# Fitting a minibinder to a tRNA_anti-like protein

A phenylalanine sits on a loop of the target, a tRNA_anti-like protein from Pseudomonadaceae, beside strands that mix hydrophobic, polar and charged side chains. A helical minibinder of 69 residues is modelled against this surface.

Target sequence: MLGFAWLGLTLALALVDTPDSVNSGSDGVRQEAQTQRSATREVEVLEASAAQLASAYDRNTVAADQKYKGKRLKVTGVVDSINTDLFGNPYITMRGGVNQFMEPQFKLSRQYSDYAARLAPGMRVTLICTGRGDVIKTPMSDNCVPAD

Starting binder: SNQREKELRQGIKDLEEGIKALEEYLAKLLAKRAETGDGDEDLKRTIHMTIVLIKEKERMIRKIKKELQ

Backbone model:
Amino acid sequence: MLGFAWLGLTLALALVDTPDSVNSGSDGVRQEAQTQRSATREVEVLEASAAQLASAYDRNTVAADQKYKGKRLKVTGVVDSINTDLFGNPYITMRGGVNQFMEPQFKLSRQYSDYAARLAPGMRVTLICTGRGDVIKTPMSDNCVPAD
Amino acid sequence: SNQREKELRQGIKDLEEGIKALEEYLAKLLAKRAETGDGDEDLKRTIHMTIVLIKEKERMIRKIKKELQ
């Protein structure tokens, strides 16, 4: 059965609508809205502070992972340290952890080394990152880009 | 003075305990990698992040020891 011959036959409908959940504005508007909702859902960015991440992982790492792990996060916080990891990638820590030894970490993409070089402890920054869970309750994020 | 020094030494002790926990965790991760190979990207990221945390805590200990002098 070569049943796919069907090819764009549905184009020529003269829709006379009931108003309006079907044609509220027009099919183009409805189509555009649906496309926007789908695109918006795929680009969702969750807002969090560094302190919120730290508190969430301190309280319940399973719940925190459900909320943050694998998600794009818009994180605001105060820089505590700026360092380079073993592979030459810049990363920062932000203040607001449950203690100063378990501050959330944010790995920047390598292309942002010049941005990282301009940072200093005490600066307030906003990054968009991917949540990567925790290592023994220290929140970890990577693929961070500046969002200031 | 004596209170500040006591707080700094407690900080070193807490960091050393944290490093020990991270080193034990790292050993488990490395054993898992030996079992499953290098195809698990989440495992590779976790190993890297664990090493970075250990190095950060070692740096903090060195900073505190300088202040105690």

All structures and effects here are computed predictions, and none is confirmed by experiment.

That phenylalanine is target F101. Binder L15 and M60 lie against it, and binder K57 hydrogen-bonds to its backbone. Helix 1 of the binder also reaches target V135 and I136. Helix 2 supplies most of the contacts, setting L53 among target Q105, V135, T138 and M140 and making polar links to target K69, N83, D85 and Q105.

Each mutant is compared with the reference, the best design so far, which at first is the starting binder.

## M49N

The M49N mutant scores above the starting binder and becomes the reference. On helix 2, methionine touches target R132 and M140, whereas the shorter, polar asparagine touches only M140. Nearby, binder V52 gains contact with target D85, and binder L53 loses target M140. A compact polar side chain may fit better beside the charged R132, though the contacts leave the cause uncertain.

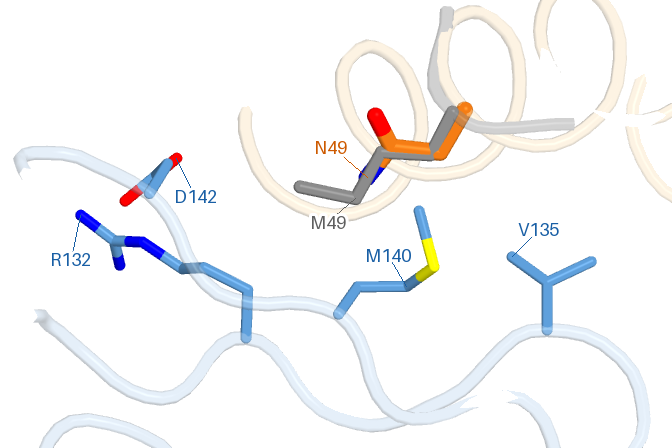
M49N near target R132, V135, M140 and D142, with the old side chain gray, the new one orange and target residues blue. Here and below, any dashes link polar atoms that lie close in one sampled model; the text follows the consensus of the predictions, so the two can differ.

## T46E, T50V and I51E

Together, T46E, T50V and I51E score far below the reference. Before replacement, these helix 2 residues face hydrophobic groups: T46 grazes target V135, T50 rests on it, and I51 meets target L86. The mutant cannot be placed reliably. Putting glutamates against nonpolar surface is a plausible cost, but no single replacement can be blamed.

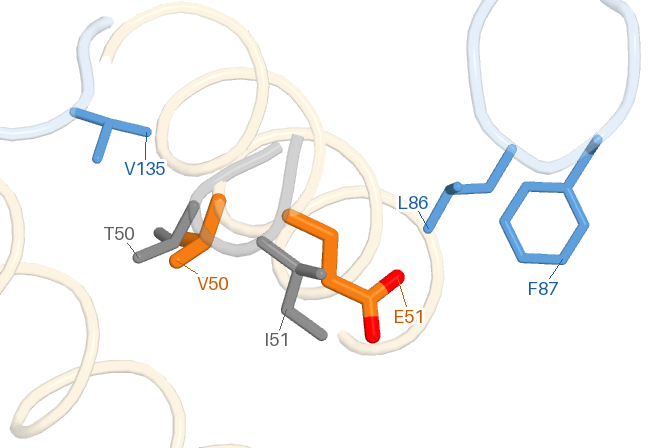
T50V and I51E with target L86, F87 and V135.

## N49S, E56Q and K57H

The combination of N49S, E56Q and K57H is computed to be unfavorable. Serine preserves the contact with target M140. Farther along helix 2, the reference's E56 hydrogen-bonds to target Y91 and Q105, while glutamine keeps only Q105. Histidine loses the lysine's bond to the target F101 backbone and hardly reaches that residue. The binder shifts, and its R59 gains a bond to target Y91, so the individual effects are hard to separate.

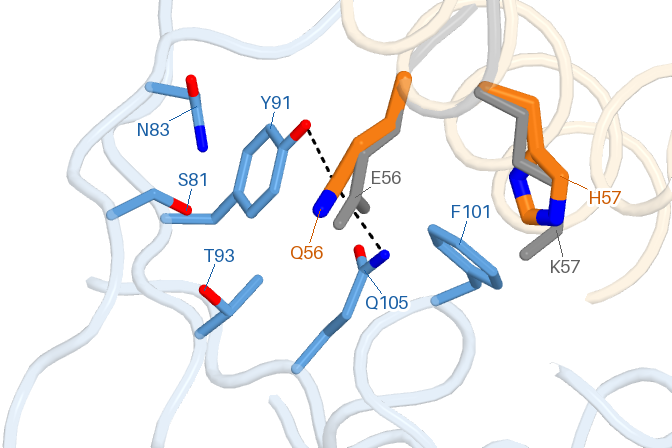
E56Q and K57H near target Y91, F101 and Q105, with the old binder laid onto the new pose.

## A21E

A21E scores about level with the reference and is not kept. Alanine on helix 1 only brushes target I136, and the longer glutamate settles against it. An added contact need not help: here, any packing benefit may be offset by bringing a charge near a hydrophobic side chain.

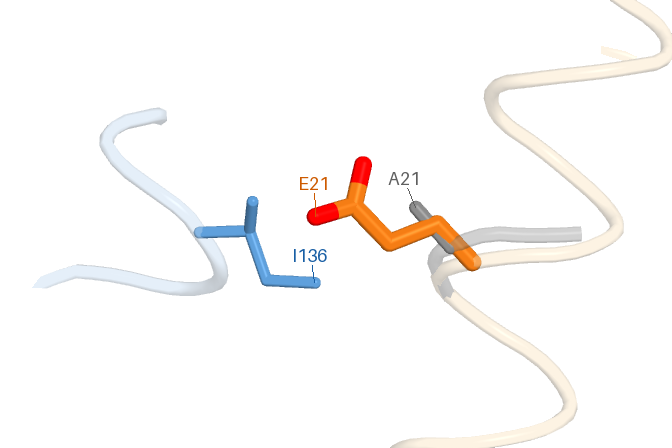
A21E beside target I136.

## Y25F, H48L and N49A

The mutant carrying Y25F, H48L and N49A scores far below the reference. In the reference, binder Y25 covers target V135 and I136, and binder N49 meets target M140. Binder H48 hydrogen-bonds to target D85 while lying against L86 and F87. Each replacement removes a polar group, and no dependable arrangement emerges. Leucine's inability to bond to D85 is one possible cause.

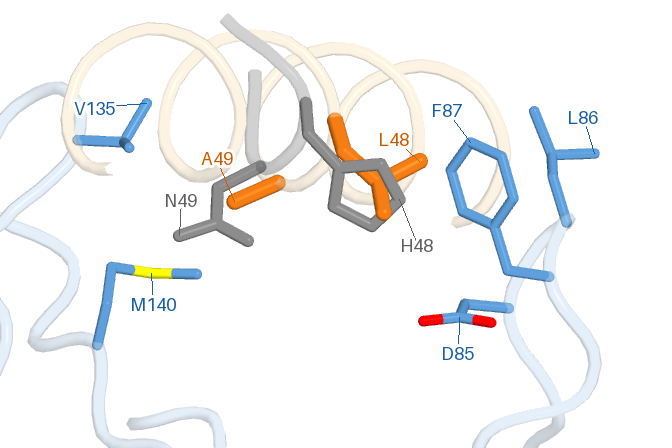
H48L and N49A with target D85, L86, F87 and M140.

## R45P

R45P is computed to be strongly unfavorable. The reference's arginine leans on target R132, despite their like charges, and forms a salt bridge with target D142. Proline cannot make that bridge and lacks the backbone hydrogen that a helix uses for bonding. Either loss could explain why the mutant has no reliable placement.

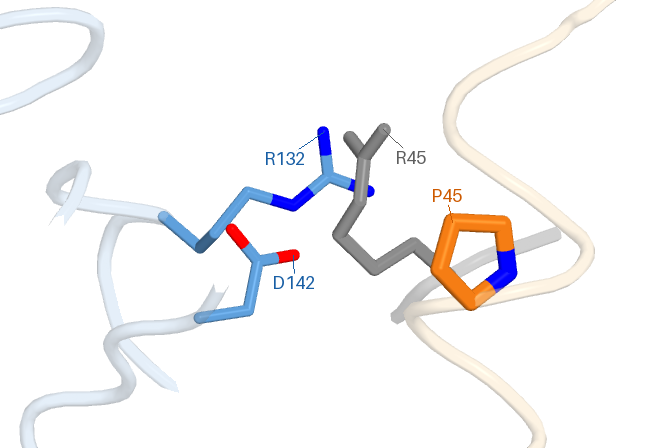
R45P with target R132 and D142.

## D42L

With D42L, the binder scores far below the reference. The helix 2 aspartate pairs with the positive charge of target K69, which leucine cannot do, and the predicted complex becomes uncertain. Because this replacement is made alone, it suggests that the salt bridge helps position the helix.

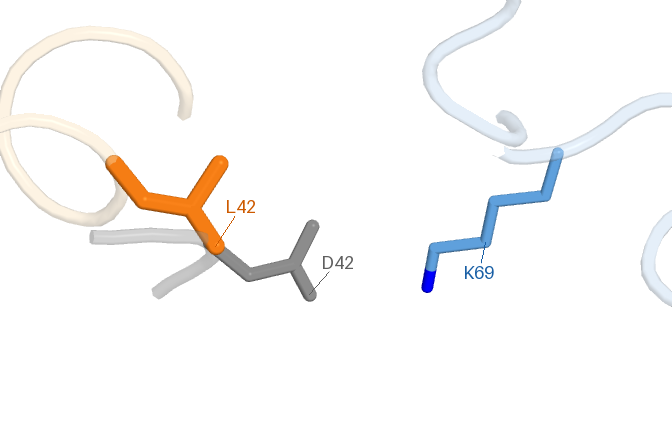
D42L beside target K69.

## R45T

The R45T replacement is computed to be unfavorable. Threonine still touches target R132 and removes the meeting of like charges, but gives up the bridge to target D142. Binder I51 also leaves target L86, and binder R59 loses its bond to target N83, although binder L53 regains target M140. The arginine's attraction to D142 appears to outweigh its repulsion from R132.

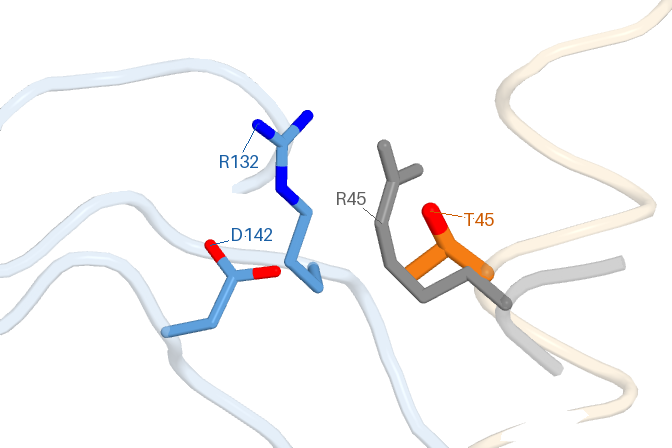
R45T near target R132 and D142.

## L15R, Y25R and L53V

Combining L15R, Y25R and L53V gives a mutant that scores far below the reference. On helix 1, arginines replace the residues covering target F101, V135 and I136. On helix 2, valine shortens the side chain that reaches target Q105, V135 and T138. With no trustworthy model of the complex, disrupted hydrophobic packing is only a likely explanation.

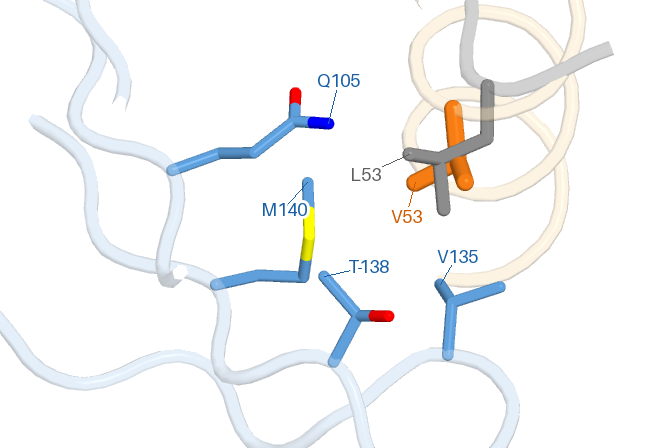
L53V with target Q105, V135, T138 and M140.

## D14L, T50L and L53Y

As a set, D14L, T50L and L53Y are computed to be highly unfavorable. Binder D14 on helix 1 normally touches target F101, while binder T50 and L53 both meet target V135. All the new side chains are larger, and the prediction finds no convincing fit. Crowding around V135 may be responsible.

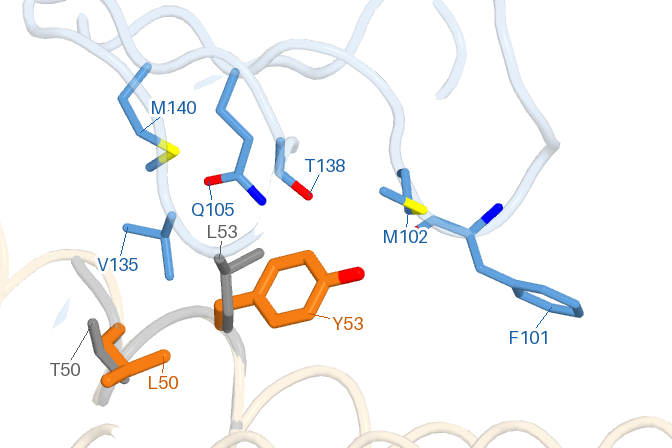
L53Y and T50L near target Q105, V135, T138 and M140, with the mutant laid onto the earlier design's pose.

## R45Y

R45Y scores far below the reference. Tyrosine maintains contact with target R132 but has no positive charge to offer target D142. Proline, threonine and tyrosine all forfeit that bridge and all do worse, which supports a role for the charge pair. The contacts do not explain why tyrosine costs more than threonine.

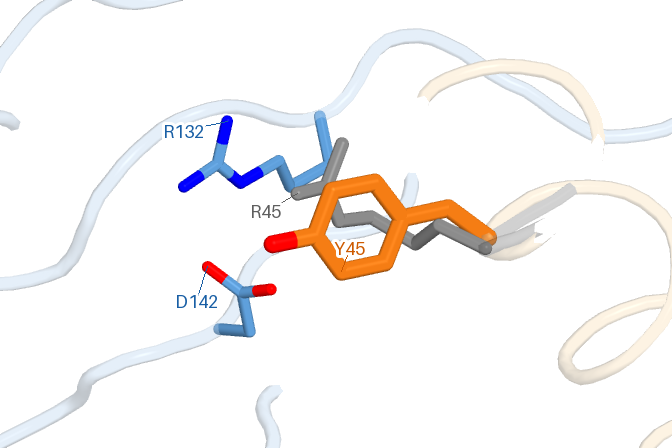
R45Y beside target R132 and D142.

## G11D

G11D is computed to be favorable, and it joins M49N in the reference. Glycine on helix 1 has no consistent contact with the target, whereas aspartate hydrogen-bonds to target Q100 and lies against F101. Binder L53 also recovers target M140, and binder R59 bonds to target Y91. The gain may come from engaging the loop, and perhaps from steadying the helix by replacing a flexible glycine.

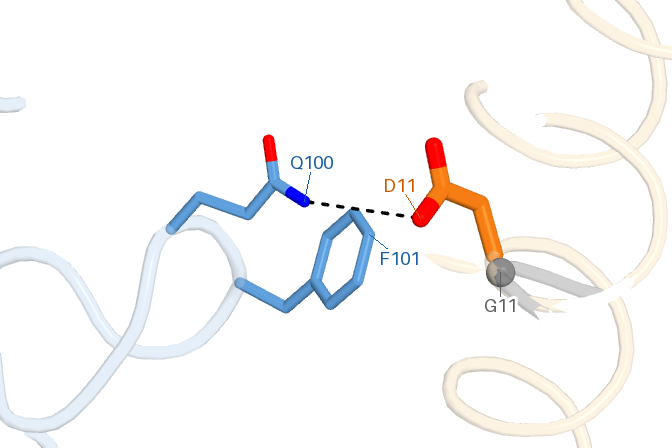
G11D with target Q100 and F101.

## L22K, E56Q and K57H

The mutant with L22K, E56Q and K57H scores above the reference, and all three replacements carry forward. Binder L22 rests on target I136, while lysine only skims V135 and I136. Binder Q56 keeps the bond to target Q105 but drops Y91, and binder H57 lies against target F101 in place of the lysine's backbone bond. Binder H48 gains contact with target L86.

Earlier, E56Q and K57H score below the reference when accompanied by N49S and lacking G11D and L22K. There the histidine hardly reaches F101. Its closer fit here may help, but no mutant isolates it.

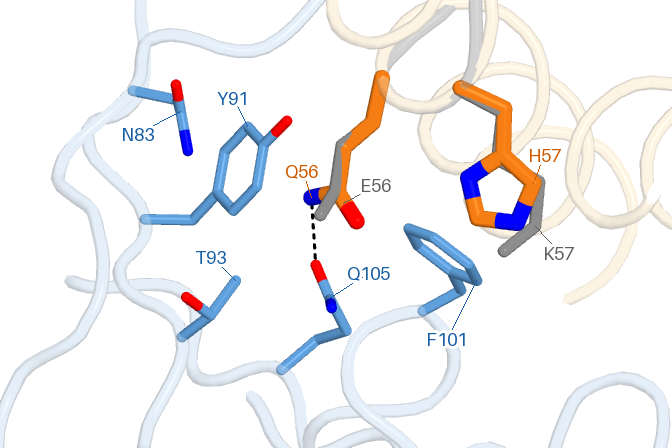
E56Q and K57H with target Y91, F101 and Q105, the old binder overlaid on the new pose.

## L15I, V52D and L53P

Made together, L15I, V52D and L53P are computed to be very unfavorable. Isoleucine retains target F101. Binder V52 rests on target Y91, and aspartate adds hydrogen bonds and a salt bridge to target K107, but also approaches the negative target D85. Proline makes only glancing contacts where leucine was well seated. The binder shifts, losing the bonds from its Q56 and R59. A distorted helix 2 or charge repulsion could outweigh the new polar links.

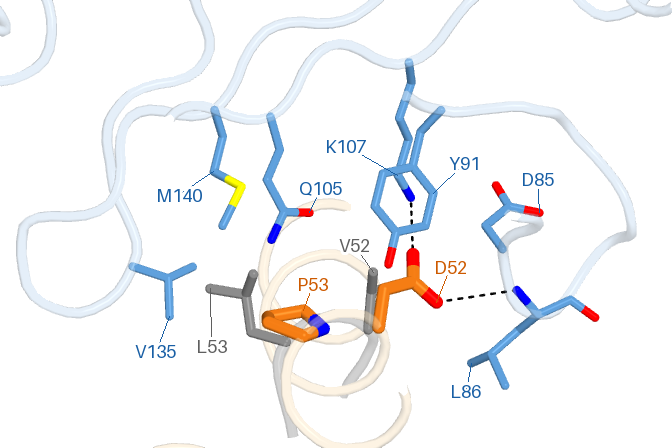
V52D and L53P among target D85, Y91, Q105, K107 and M140.

## L53F

On its own, L53F scores far below the reference. Phenylalanine touches the same target residues as leucine: Q105, V135, T138 and M140. The losses appear elsewhere, as binder H48 and I51 part from target L86 and binder H57 from target F101. The larger ring may wedge helix 2 away from these partners, which shows why contacts beyond the replaced residue need checking.

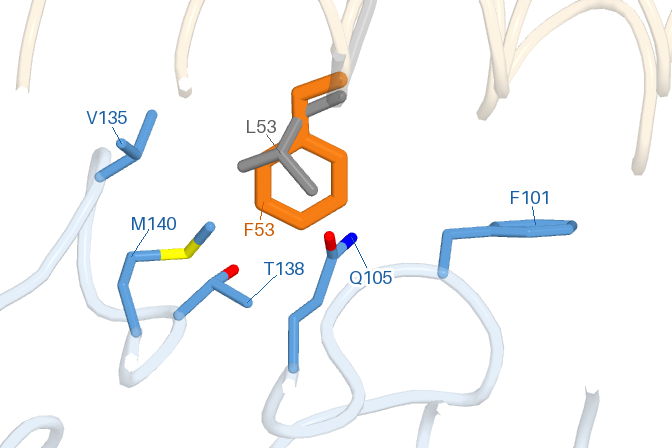
L53F with target F101, Q105, V135, T138 and M140.

## T50F, H57L and M60N

The joint replacement T50F, H57L and M60N is computed to be strongly unfavorable. It puts a large ring where threonine meets target V135 and changes both helix 2 residues that lie against target F101. The binder's position can no longer be predicted with confidence. Crowding at V135 and poorer coverage of F101 are both plausible.

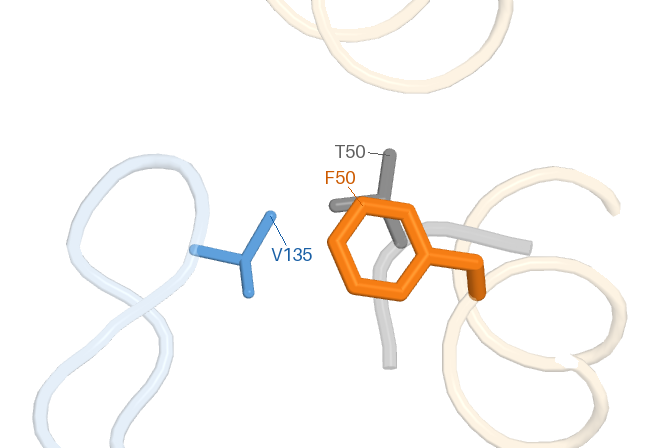
T50F beside target V135.

## Y25I, H57F and R59Q

With Y25I, H57F and R59Q, the mutant scores far below the reference. Isoleucine keeps target I136 but loses V135, phenylalanine still meets target F101, and glutamine gives up the arginine's bond to target Y91. Binder D14 also loses F101, and binder H48 and I51 lose target L86. The cost may be spread over both helices.

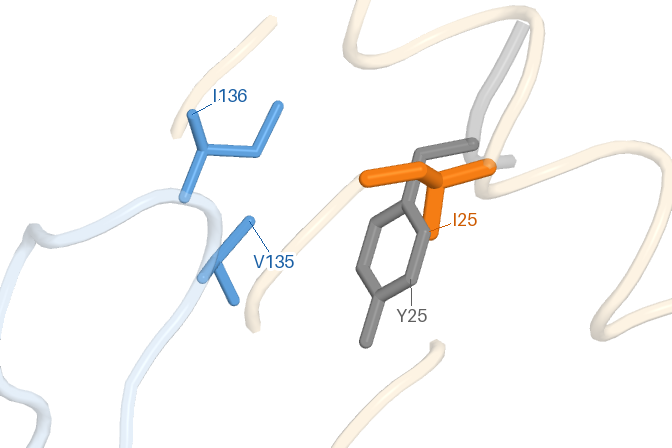
Y25I with target V135 and I136.

## The design with G11D, L22K, M49N, E56Q and K57H

The best design overall carries these five replacements. It scores far above the starting binder, and its interface is predicted with confidence.

Final binder: SNQREKELRQDIKDLEEGIKAKEEYLAKLLAKRAETGDGDEDLKRTIHNTIVLIKQHERMIRKIKKELQ

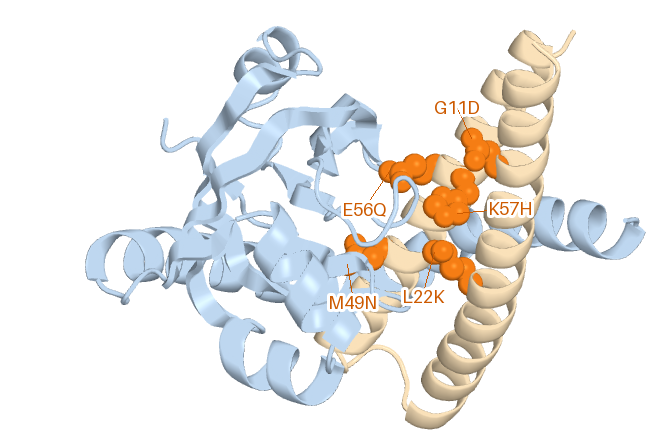
The whole final complex, with the target pale blue, the binder pale orange and side chains that differ from the start as orange spheres.

## What this target wants from a binder

The predictions favor surrounding target F101, here with binder D11, D14, L15, H57 and M60. Aspartate at position 11 helps on its own, and its contact with F101 persists in the final model, although its bond to target Q100 does not.

On helix 2, they favor leucine at position 53 and a compact, polar asparagine at 49. Binder Y25 and T50 cover target V135, binder I51 and K55 meet target L86, and binder V52 rests on target Y91, though none of these supporting positions is tested alone.

Around this packing, the predictions favor complementary charges: binder D42 opposite target K69, and binder R45 opposite target D142. Binder H48, Q56 and R59 supply hydrogen bonds to target D85, Q105 and Y91, respectively, but the evidence for them comes only from combined replacements.

The clearest things to avoid are removing either salt bridge and putting an aromatic ring at binder position 53. Mutants with proline in helix 2, extra bulk at position 50, or several new charges facing hydrophobic target residues also score far below their references.